The binder covers a mixed surface on its target, a SnoaL-like domain-containing protein from Betaproteobacteria. The site combines a helical stretch bearing an aspartate, a leucine-proline-serine loop, and a region where aromatic side chains lie beside glutamates. All structures and binding effects here are model predictions, so experiments might tell a different story.

Target sequence: MTISQAGADNWLRNYGKAWEEAAPQRAGELFTEDCRYYETPFSEPEIGRDGVAKYWQAVPDSQSDVVFQHMVLAVQGQTVIAHWSASFTRLPSGNHVRLDGVFVLEFTDAGLCSSLREWWHREETPPK

Starting minibinder, 82 residues: SEEEEVLEERRELVKELYEFMDKHNVPEEQREEIERLIEKTDAESLVEVLRPFLKAAREGKYSPERLVRILIVDLRVAQGYR

Structure prediction before any mutation:
Amino acid sequence: MTISQAGADNWLRNYGKAWEEAAPQRAGELFTEDCRYYETPFSEPEIGRDGVAKYWQAVPDSQSDVVFQHMVLAVQGQTVIAHWSASFTRLPSGNHVRLDGVFVLEFTDAGLCSSLREWWHREETPPK
Amino acid sequence: SEEEEVLEERRELVKELYEFMDKHNVPEEQREEIERLIEKTDAESLVEVLRPFLKAAREGKYSPERLVRILIVDLRVAQGYR
Repeated sequence: MTISQAGADNWLRNYGKAWEEAAPQRAGELFTEDCRYYETPFSEPEIGRDGVAKYWQAVPDSQSDVVFQHMVLAVQGQTVIAHWSASFTRLPSGNHVRLDGVFVLEFTDAGLCSSLREWWHREETPPK
Repeated sequence: SEEEEVLEERRELVKELYEFMDKHNVPEEQREEIERLIEKTDAESLVEVLRPFLKAAREGKYSPERLVRILIVDLRVAQGYR
């Protein structure tokens, strides 16, 4: 089964909306019950929808003015590679954060993500 | 020296953090996580995380529970999370 490029694009749009709208539960709903979410390659993944939502609590707690952008680079079977970027204000410091990275996503036939791996660069600068 | 000044500020900020956590009865699981993260964080990075945290705590703008969650995030960011 192959996820379509439009399906992958829609999923990433929903991921971005969840981030921009500070909605940890909606982010979790994009994933399978047993998903693995690898925010960094060096630590244990967040597990399942509840693990993702718990991890995403940082968004409403510590981020404002989130902007997310993406581009699907490749689709092969149920694997998607996407470029993404985000910016936001980190609280309470007020620092401006820019992220630029890559997702490698695995999908199920139901269109939910079973594995998210990401690599990124972060630039963080003090408020003016 | 500059190094001695950073280490002294670190000691003062950590003391103030522990007083905050005692005052607000921060759950043991979160205290243990914070202590583990502090141990892994270099003094300069820790000072940069703790200054705005403790400023926000003194200003009372955020609930103690929210501030603790933010602190854990900020310490993880210092460890290489986004």

From binder helix 4, R66, R69, I70 and V73 meet the target's helical stretch at A58, P60, D61 and S62, while V77 lies against target R90. Binder P52, A56 and Y62 cover the target loop at P92 and S93. At the binder's tail, Y81 rests on target E39 and S43, and R82 reaches among the aromatics and glutamates.

## Round 1: V6I

Q: What does V6I, in binder helix 1, do to the starting design?

A: Predicted binding is essentially unchanged. Neither side chain keeps in contact with the target, so the extra carbon probably has little to act on. The starting design remains the current lead.

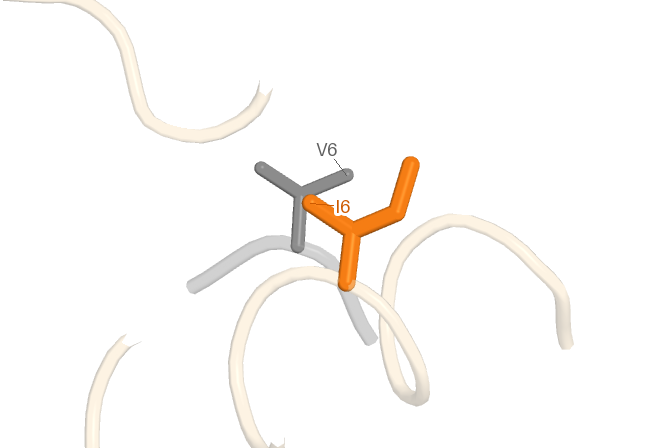
V6I is shown with the old side chain gray and the new one orange; target residues, blue in the close-ups, are too distant to appear here. Only one of the repeated predictions is pictured each time, with dashes for its possible hydrogen bonds; some don't hold up in repeat predictions, and the text doesn't count them.

## Round 2: A56T/Y62V

Q: How does A56T/Y62V, in helix 3 and the following loop, fare?

A: The modelled interaction gets weaker, and the pair is dropped. Both original residues rest on target P92, whereas T56 only grazes it and V62 has no lasting contact. Poorer coverage of this loop may outweigh new contacts from helix 4, though the two mutations cannot be judged separately.

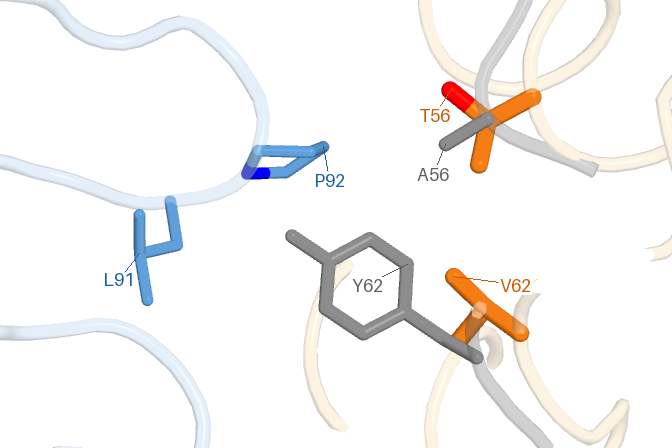
A56T/Y62V is shown with target L91 and P92.

## Round 3: R82V

Q: What follows from R82V at the binder's C-terminus?

A: It is predicted to diminish binding, so arginine stays. Valine keeps the backbone hydrogen bonds to target E39 and R90 and still touches L99 and W120. It loses the hydrogen bond to target Y37 and the salt bridge to E118, suggesting that arginine's charged tip matters.

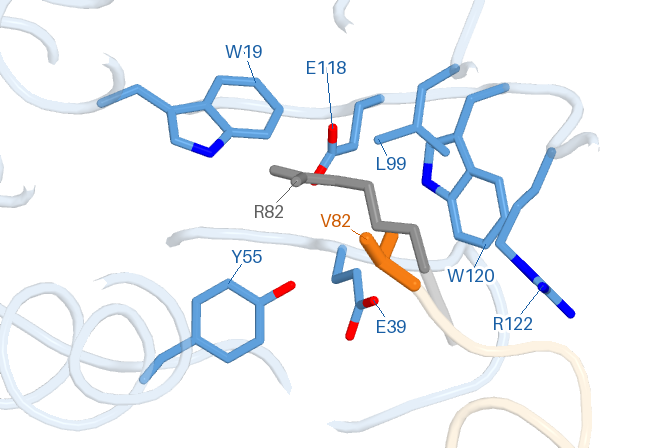
R82V is shown among target W19, E39, Y55, L99, E118, W120 and R122.

## Round 4: I70L/R82H

Q: What happens when I70L/R82H alters helix 4 and the tail together?

A: Predicted binding is sharply reduced, and neither is kept. Like isoleucine, L70 touches target D61 and S62. H82 hydrogen-bonds to target E39 and E118 but lacks the salt bridge and the bond to Y37. A shorter, mostly neutral histidine may replace arginine poorly, although leucine could share the blame.

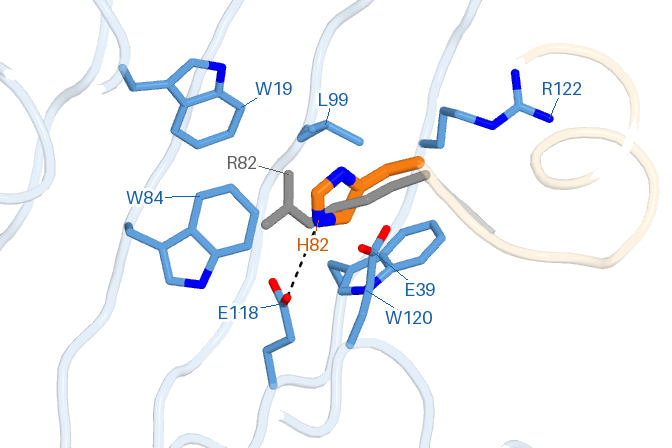
R82H is shown among target W19, E39, W84, L99, E118, W120 and R122.

## Round 5: V73N

Q: How does helix 4 take the polar mutation V73N?

A: It is predicted to be tolerated, with no clear gain, so valine remains. Both side chains lie against target A58, a contact that apparently does not require a hydrophobic residue.

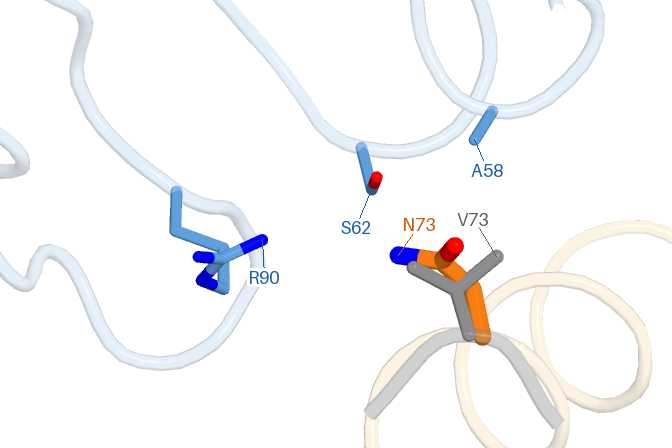
V73N is shown with target A58, S62 and R90.

## Round 6: R66Q

Q: What is the effect of removing a charge from helix 4 with R66Q?

A: The modelled interaction gets much weaker, and R66 is retained. Arginine hydrogen-bonds to the backbone of target P60 and D61, while glutamine merely touches D61. Binder R69 also loses its close fit against D61. Glutamine probably lacks the reach to serve those backbone carbonyls.

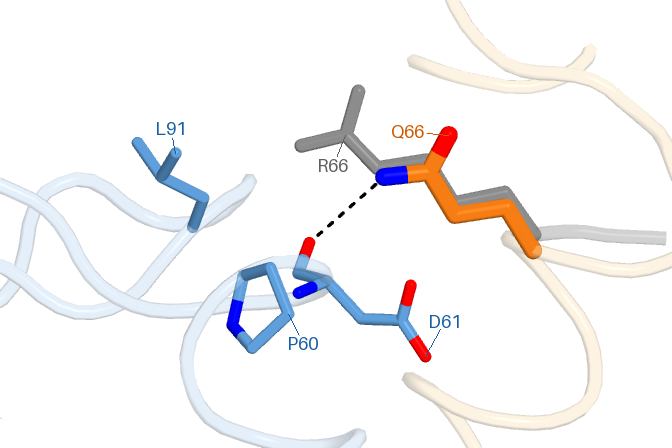
R66Q is shown with target P60, D61 and L91.

## Round 7: P52A

Q: What comes of P52A in helix 3?

A: Predicted binding is improved, making this the current lead. Position 52 loses its contact with target S93, but binder I70 shifts from target S62 to P92, and binder R76 gains a salt bridge to target E39. Alanine suits a helix better than proline and may let the binder settle differently.

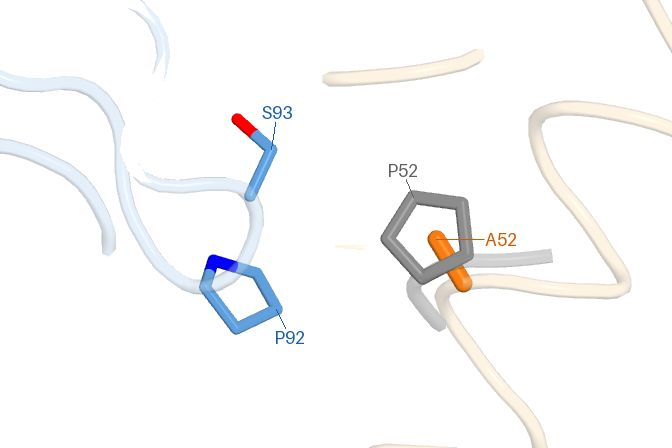
P52A is shown beside target P92 and S93.

## Round 8: A56G/R82Q

Q: How does the new lead respond to A56G/R82Q, in helix 3 and the tail?

A: The pair is computed to be unfavorable and is set aside. Glycine gives up a faint contact with target P92. Glutamine trades the salt bridge with target E118 for a hydrogen bond and loses Y37. This fits a preference for arginine at 82, though glycine could also loosen helix 3.

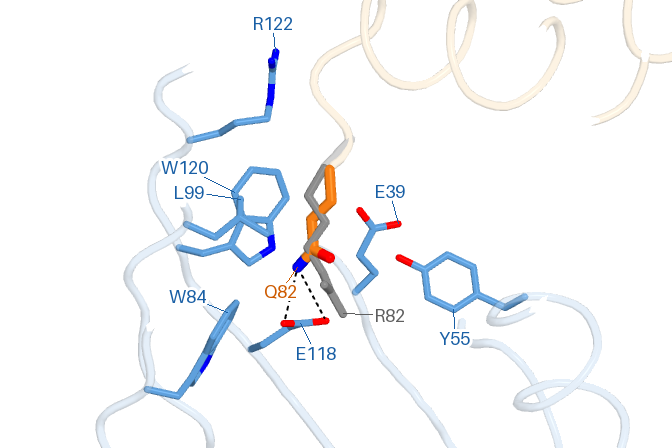
R82Q is shown among target E39, Y55, W84, L99, E118, W120 and R122.

## Round 9: R76L

Q: Where does R76L, in helix 4, leave the design?

A: Predicted binding is reduced, so the current lead stands. Leucine cannot form arginine's salt bridge to target E39 and finds no other steady partner. The binder's tail gains contacts, including a bridge from R82 to that same glutamate, but these apparently do not compensate.

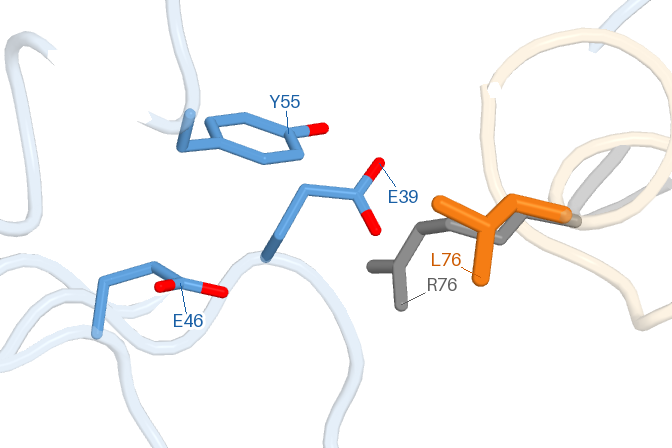
R76L is shown with target E39, E46 and Y55.

## Round 10: G80H

Q: What does adding a side chain to the tail with G80H do?

A: It is predicted to be damaging and is not kept. Histidine, like glycine, only brushes target W120. Binder Y81 gains a hydrogen bond to target S43, and the salt bridge to target E39 passes from binder R76 to R82. Glycine's backbone freedom may help position the tail.

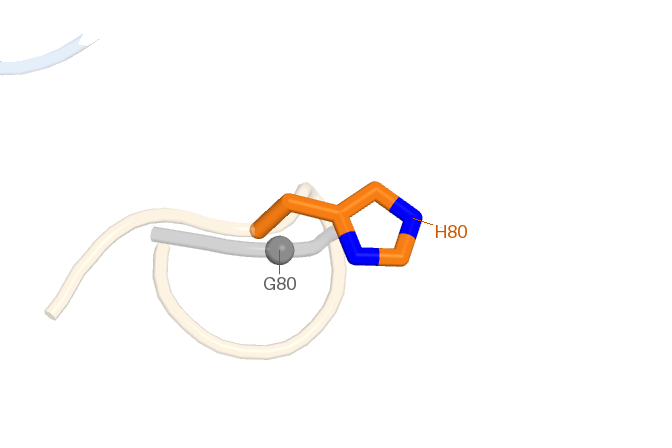
G80H is shown with no target residue near enough to draw.

## Round 11: I70M

Q: How does I70M, in helix 4, compare with the current lead?

A: It is predicted to boost binding and joins P52A. Isoleucine touches target D61 and P92, whereas methionine lies against L91 and P92. Its longer, flexible side chain plausibly fits this nonpolar patch better.

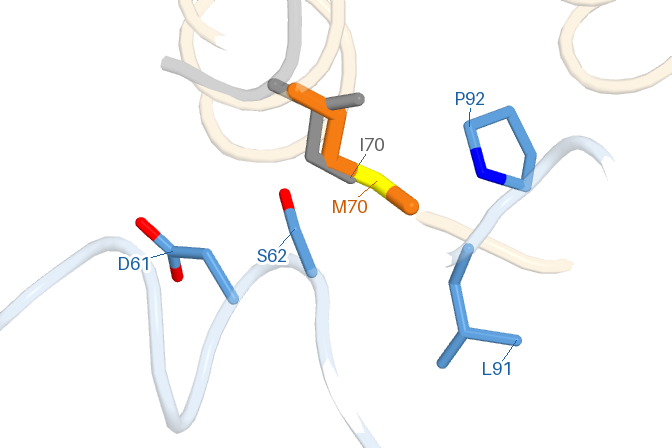
I70M is shown with target D61, S62, L91 and P92.

## Round 12: Y62D

Q: What results from Y62D, in the loop before helix 4?

A: It is computed to be highly unfavorable, and tyrosine stays. The ring only skims target L91 and P92 in the current lead, and aspartate makes no steady contact. Binder R82 also fits less closely against target E118. These modest changes do not fully explain so large an effect; tyrosine may also support the binder's fold.

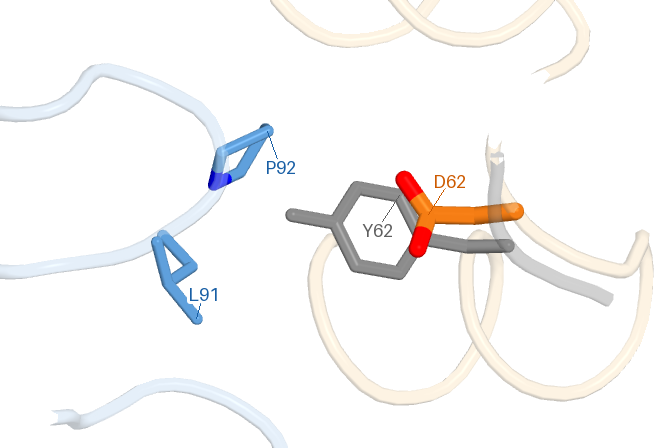
Y62D is shown beside target L91 and P92.

## Round 13: L13N/Y81H

Q: What about L13N/Y81H, in helix 1 and the tail?

A: The modelled interaction gets stronger, and both mutations enter the current lead. Position 13 has no steady target contact before or after. Y81 rests on target E39 and S43, while H81 touches E39 and hydrogen-bonds to it. That bond is a plausible cause, but neither mutation is tested alone.

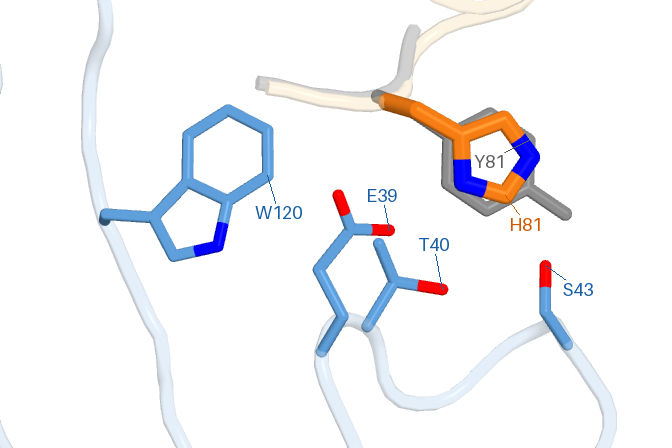
Y81H is shown with target E39, T40, S43 and W120.

## Round 14: D74W

Q: How does the bulky mutation D74W in helix 4 turn out?

A: Predicted binding is greatly reduced, so it is discarded. Aspartate hardly reaches target R90, L91 and P92, while tryptophan presses on L91 and P92 and hydrogen-bonds to the L91 backbone. The added contacts do not explain the loss. The ring may displace nearby parts of the binder, since A52 loses a contact with target S93 that it has regained in the current lead.

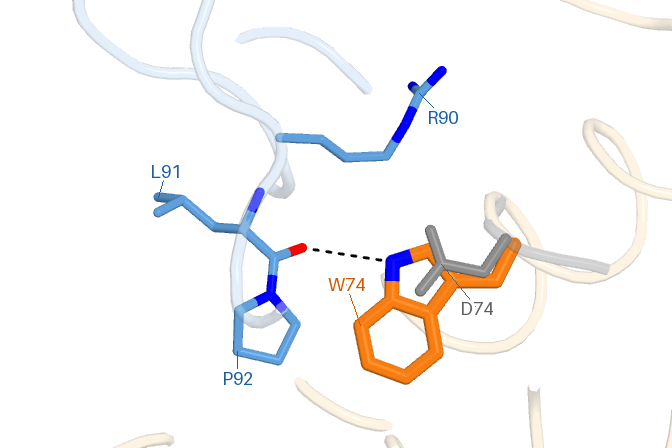
D74W is shown with target R90, L91 and P92.

## Round 15: M70I/V77M

Q: What is the outcome of M70I/V77M, both in helix 4?

A: The pair is predicted to be severely damaging and is rejected. I70 exchanges target L91 for D61. M77 keeps valine's contact with target R90 and adds R122, while binder R82 loses its close fit against target E118. The larger residue at 77 might disturb the tail, but this round alone cannot divide the cost.

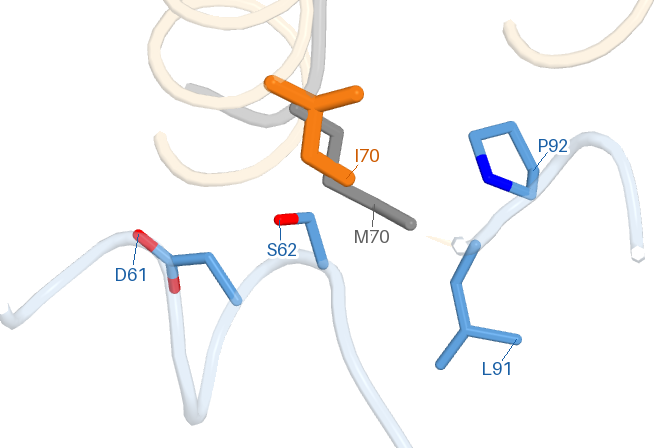
M70I is shown with target D61, S62, L91 and P92.

## Round 16: M70V

Q: What does shortening the side chain with M70V do?

A: The modelled interaction gets far weaker, so methionine remains. Valine touches target D61, S62 and P92 but misses L91. It is probably too short to span the nonpolar patch.

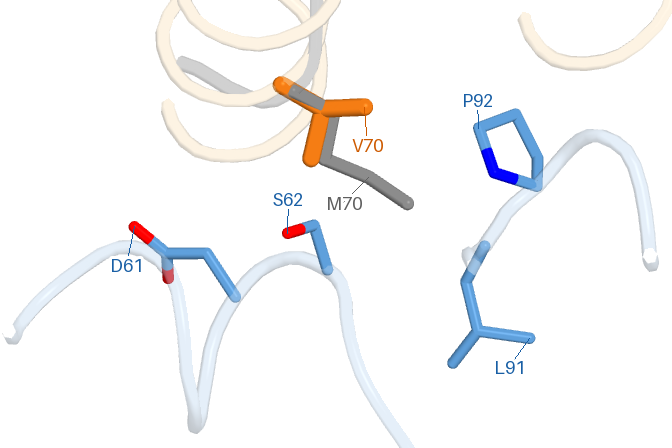
M70V is shown with target D61, S62, L91 and P92.

## Round 17: R69N

Q: How does R69N, also in helix 4, perform?

A: It is predicted to diminish binding and is not adopted. Asparagine touches target A58 and replaces the salt bridge to D61 with a hydrogen bond. Binder R66 takes over the bridge but loses its bond to the target P60 backbone, suggesting that the two arginines work best with separate jobs.

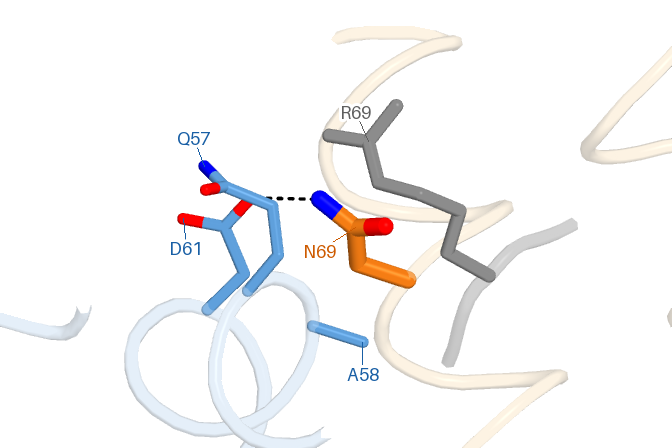
R69N is shown with target Q57, A58 and D61.

## Round 18: M70I

Q: What does M70I do on its own?

A: Predicted binding is reduced, and the current lead holds. Isoleucine again contacts target D61 and P92 without L91, supporting the case for methionine's reach. The loss is smaller than with M70I/V77M, which implies that V77M adds a cost in that pair.

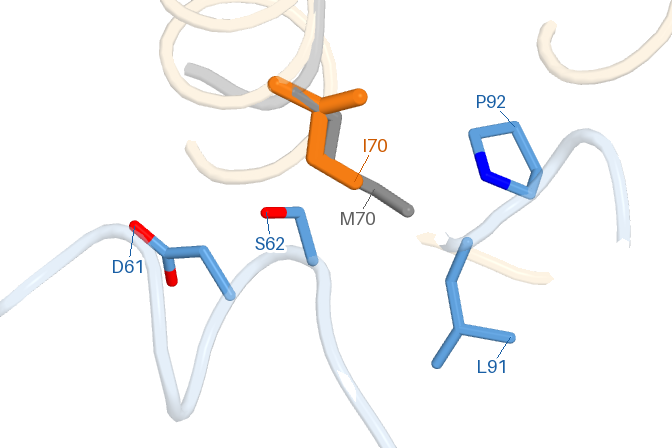
M70I is shown beside target D61, S62, L91 and P92.

## The resulting design

The best design carries L13N/P52A/M at position 70/Y81H, the methionine coming from I70M. Its predicted binding is greatly improved over the start, and its interface is modelled with confidence.

Final sequence: SEEEEVLEERRENVKELYEFMDKHNVPEEQREEIERLIEKTDAESLVEVLRAFLKAAREGKYSPERLVRMLIVDLRVAQGHR

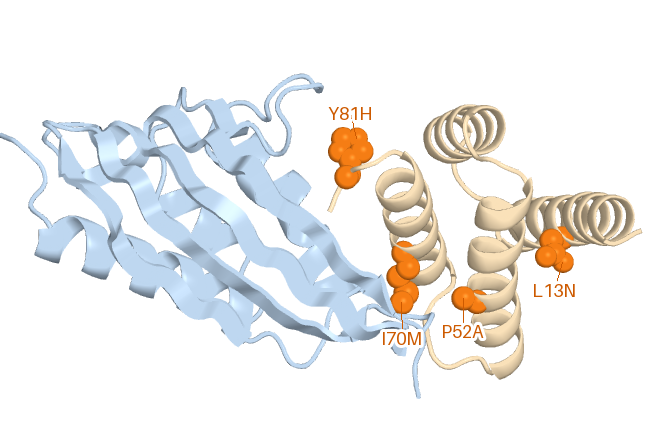
The final complex is shown with the target pale blue, the binder pale orange and the side chains that differ from the start as orange spheres.

The predictions favor arginines at three binder positions: R66 for the backbone of target P60 and D61, R69 for the charge of D61, and R82 for target E118 and Y37. Arginine is also preferred to leucine at 76, although its salt bridge is not a steady feature of the final interface. Histidine at 81 offers a hydrogen bond to target E39, with a predicted benefit seen only alongside L13N.

Against target L91, P92 and S93, the models favor a long, flexible methionine at binder position 70, tyrosine at 62 and alanine at 52. Alanine at 56 and valine at 77 are worth keeping, though the evidence comes from paired mutations, while 73 accepts valine or asparagine. The predictions argue against neutralizing the interface arginines, placing a beta-branched residue at 70 or aspartate at 62, and adding bulk at 74, 77 or 80, even when the larger side chain makes new contacts.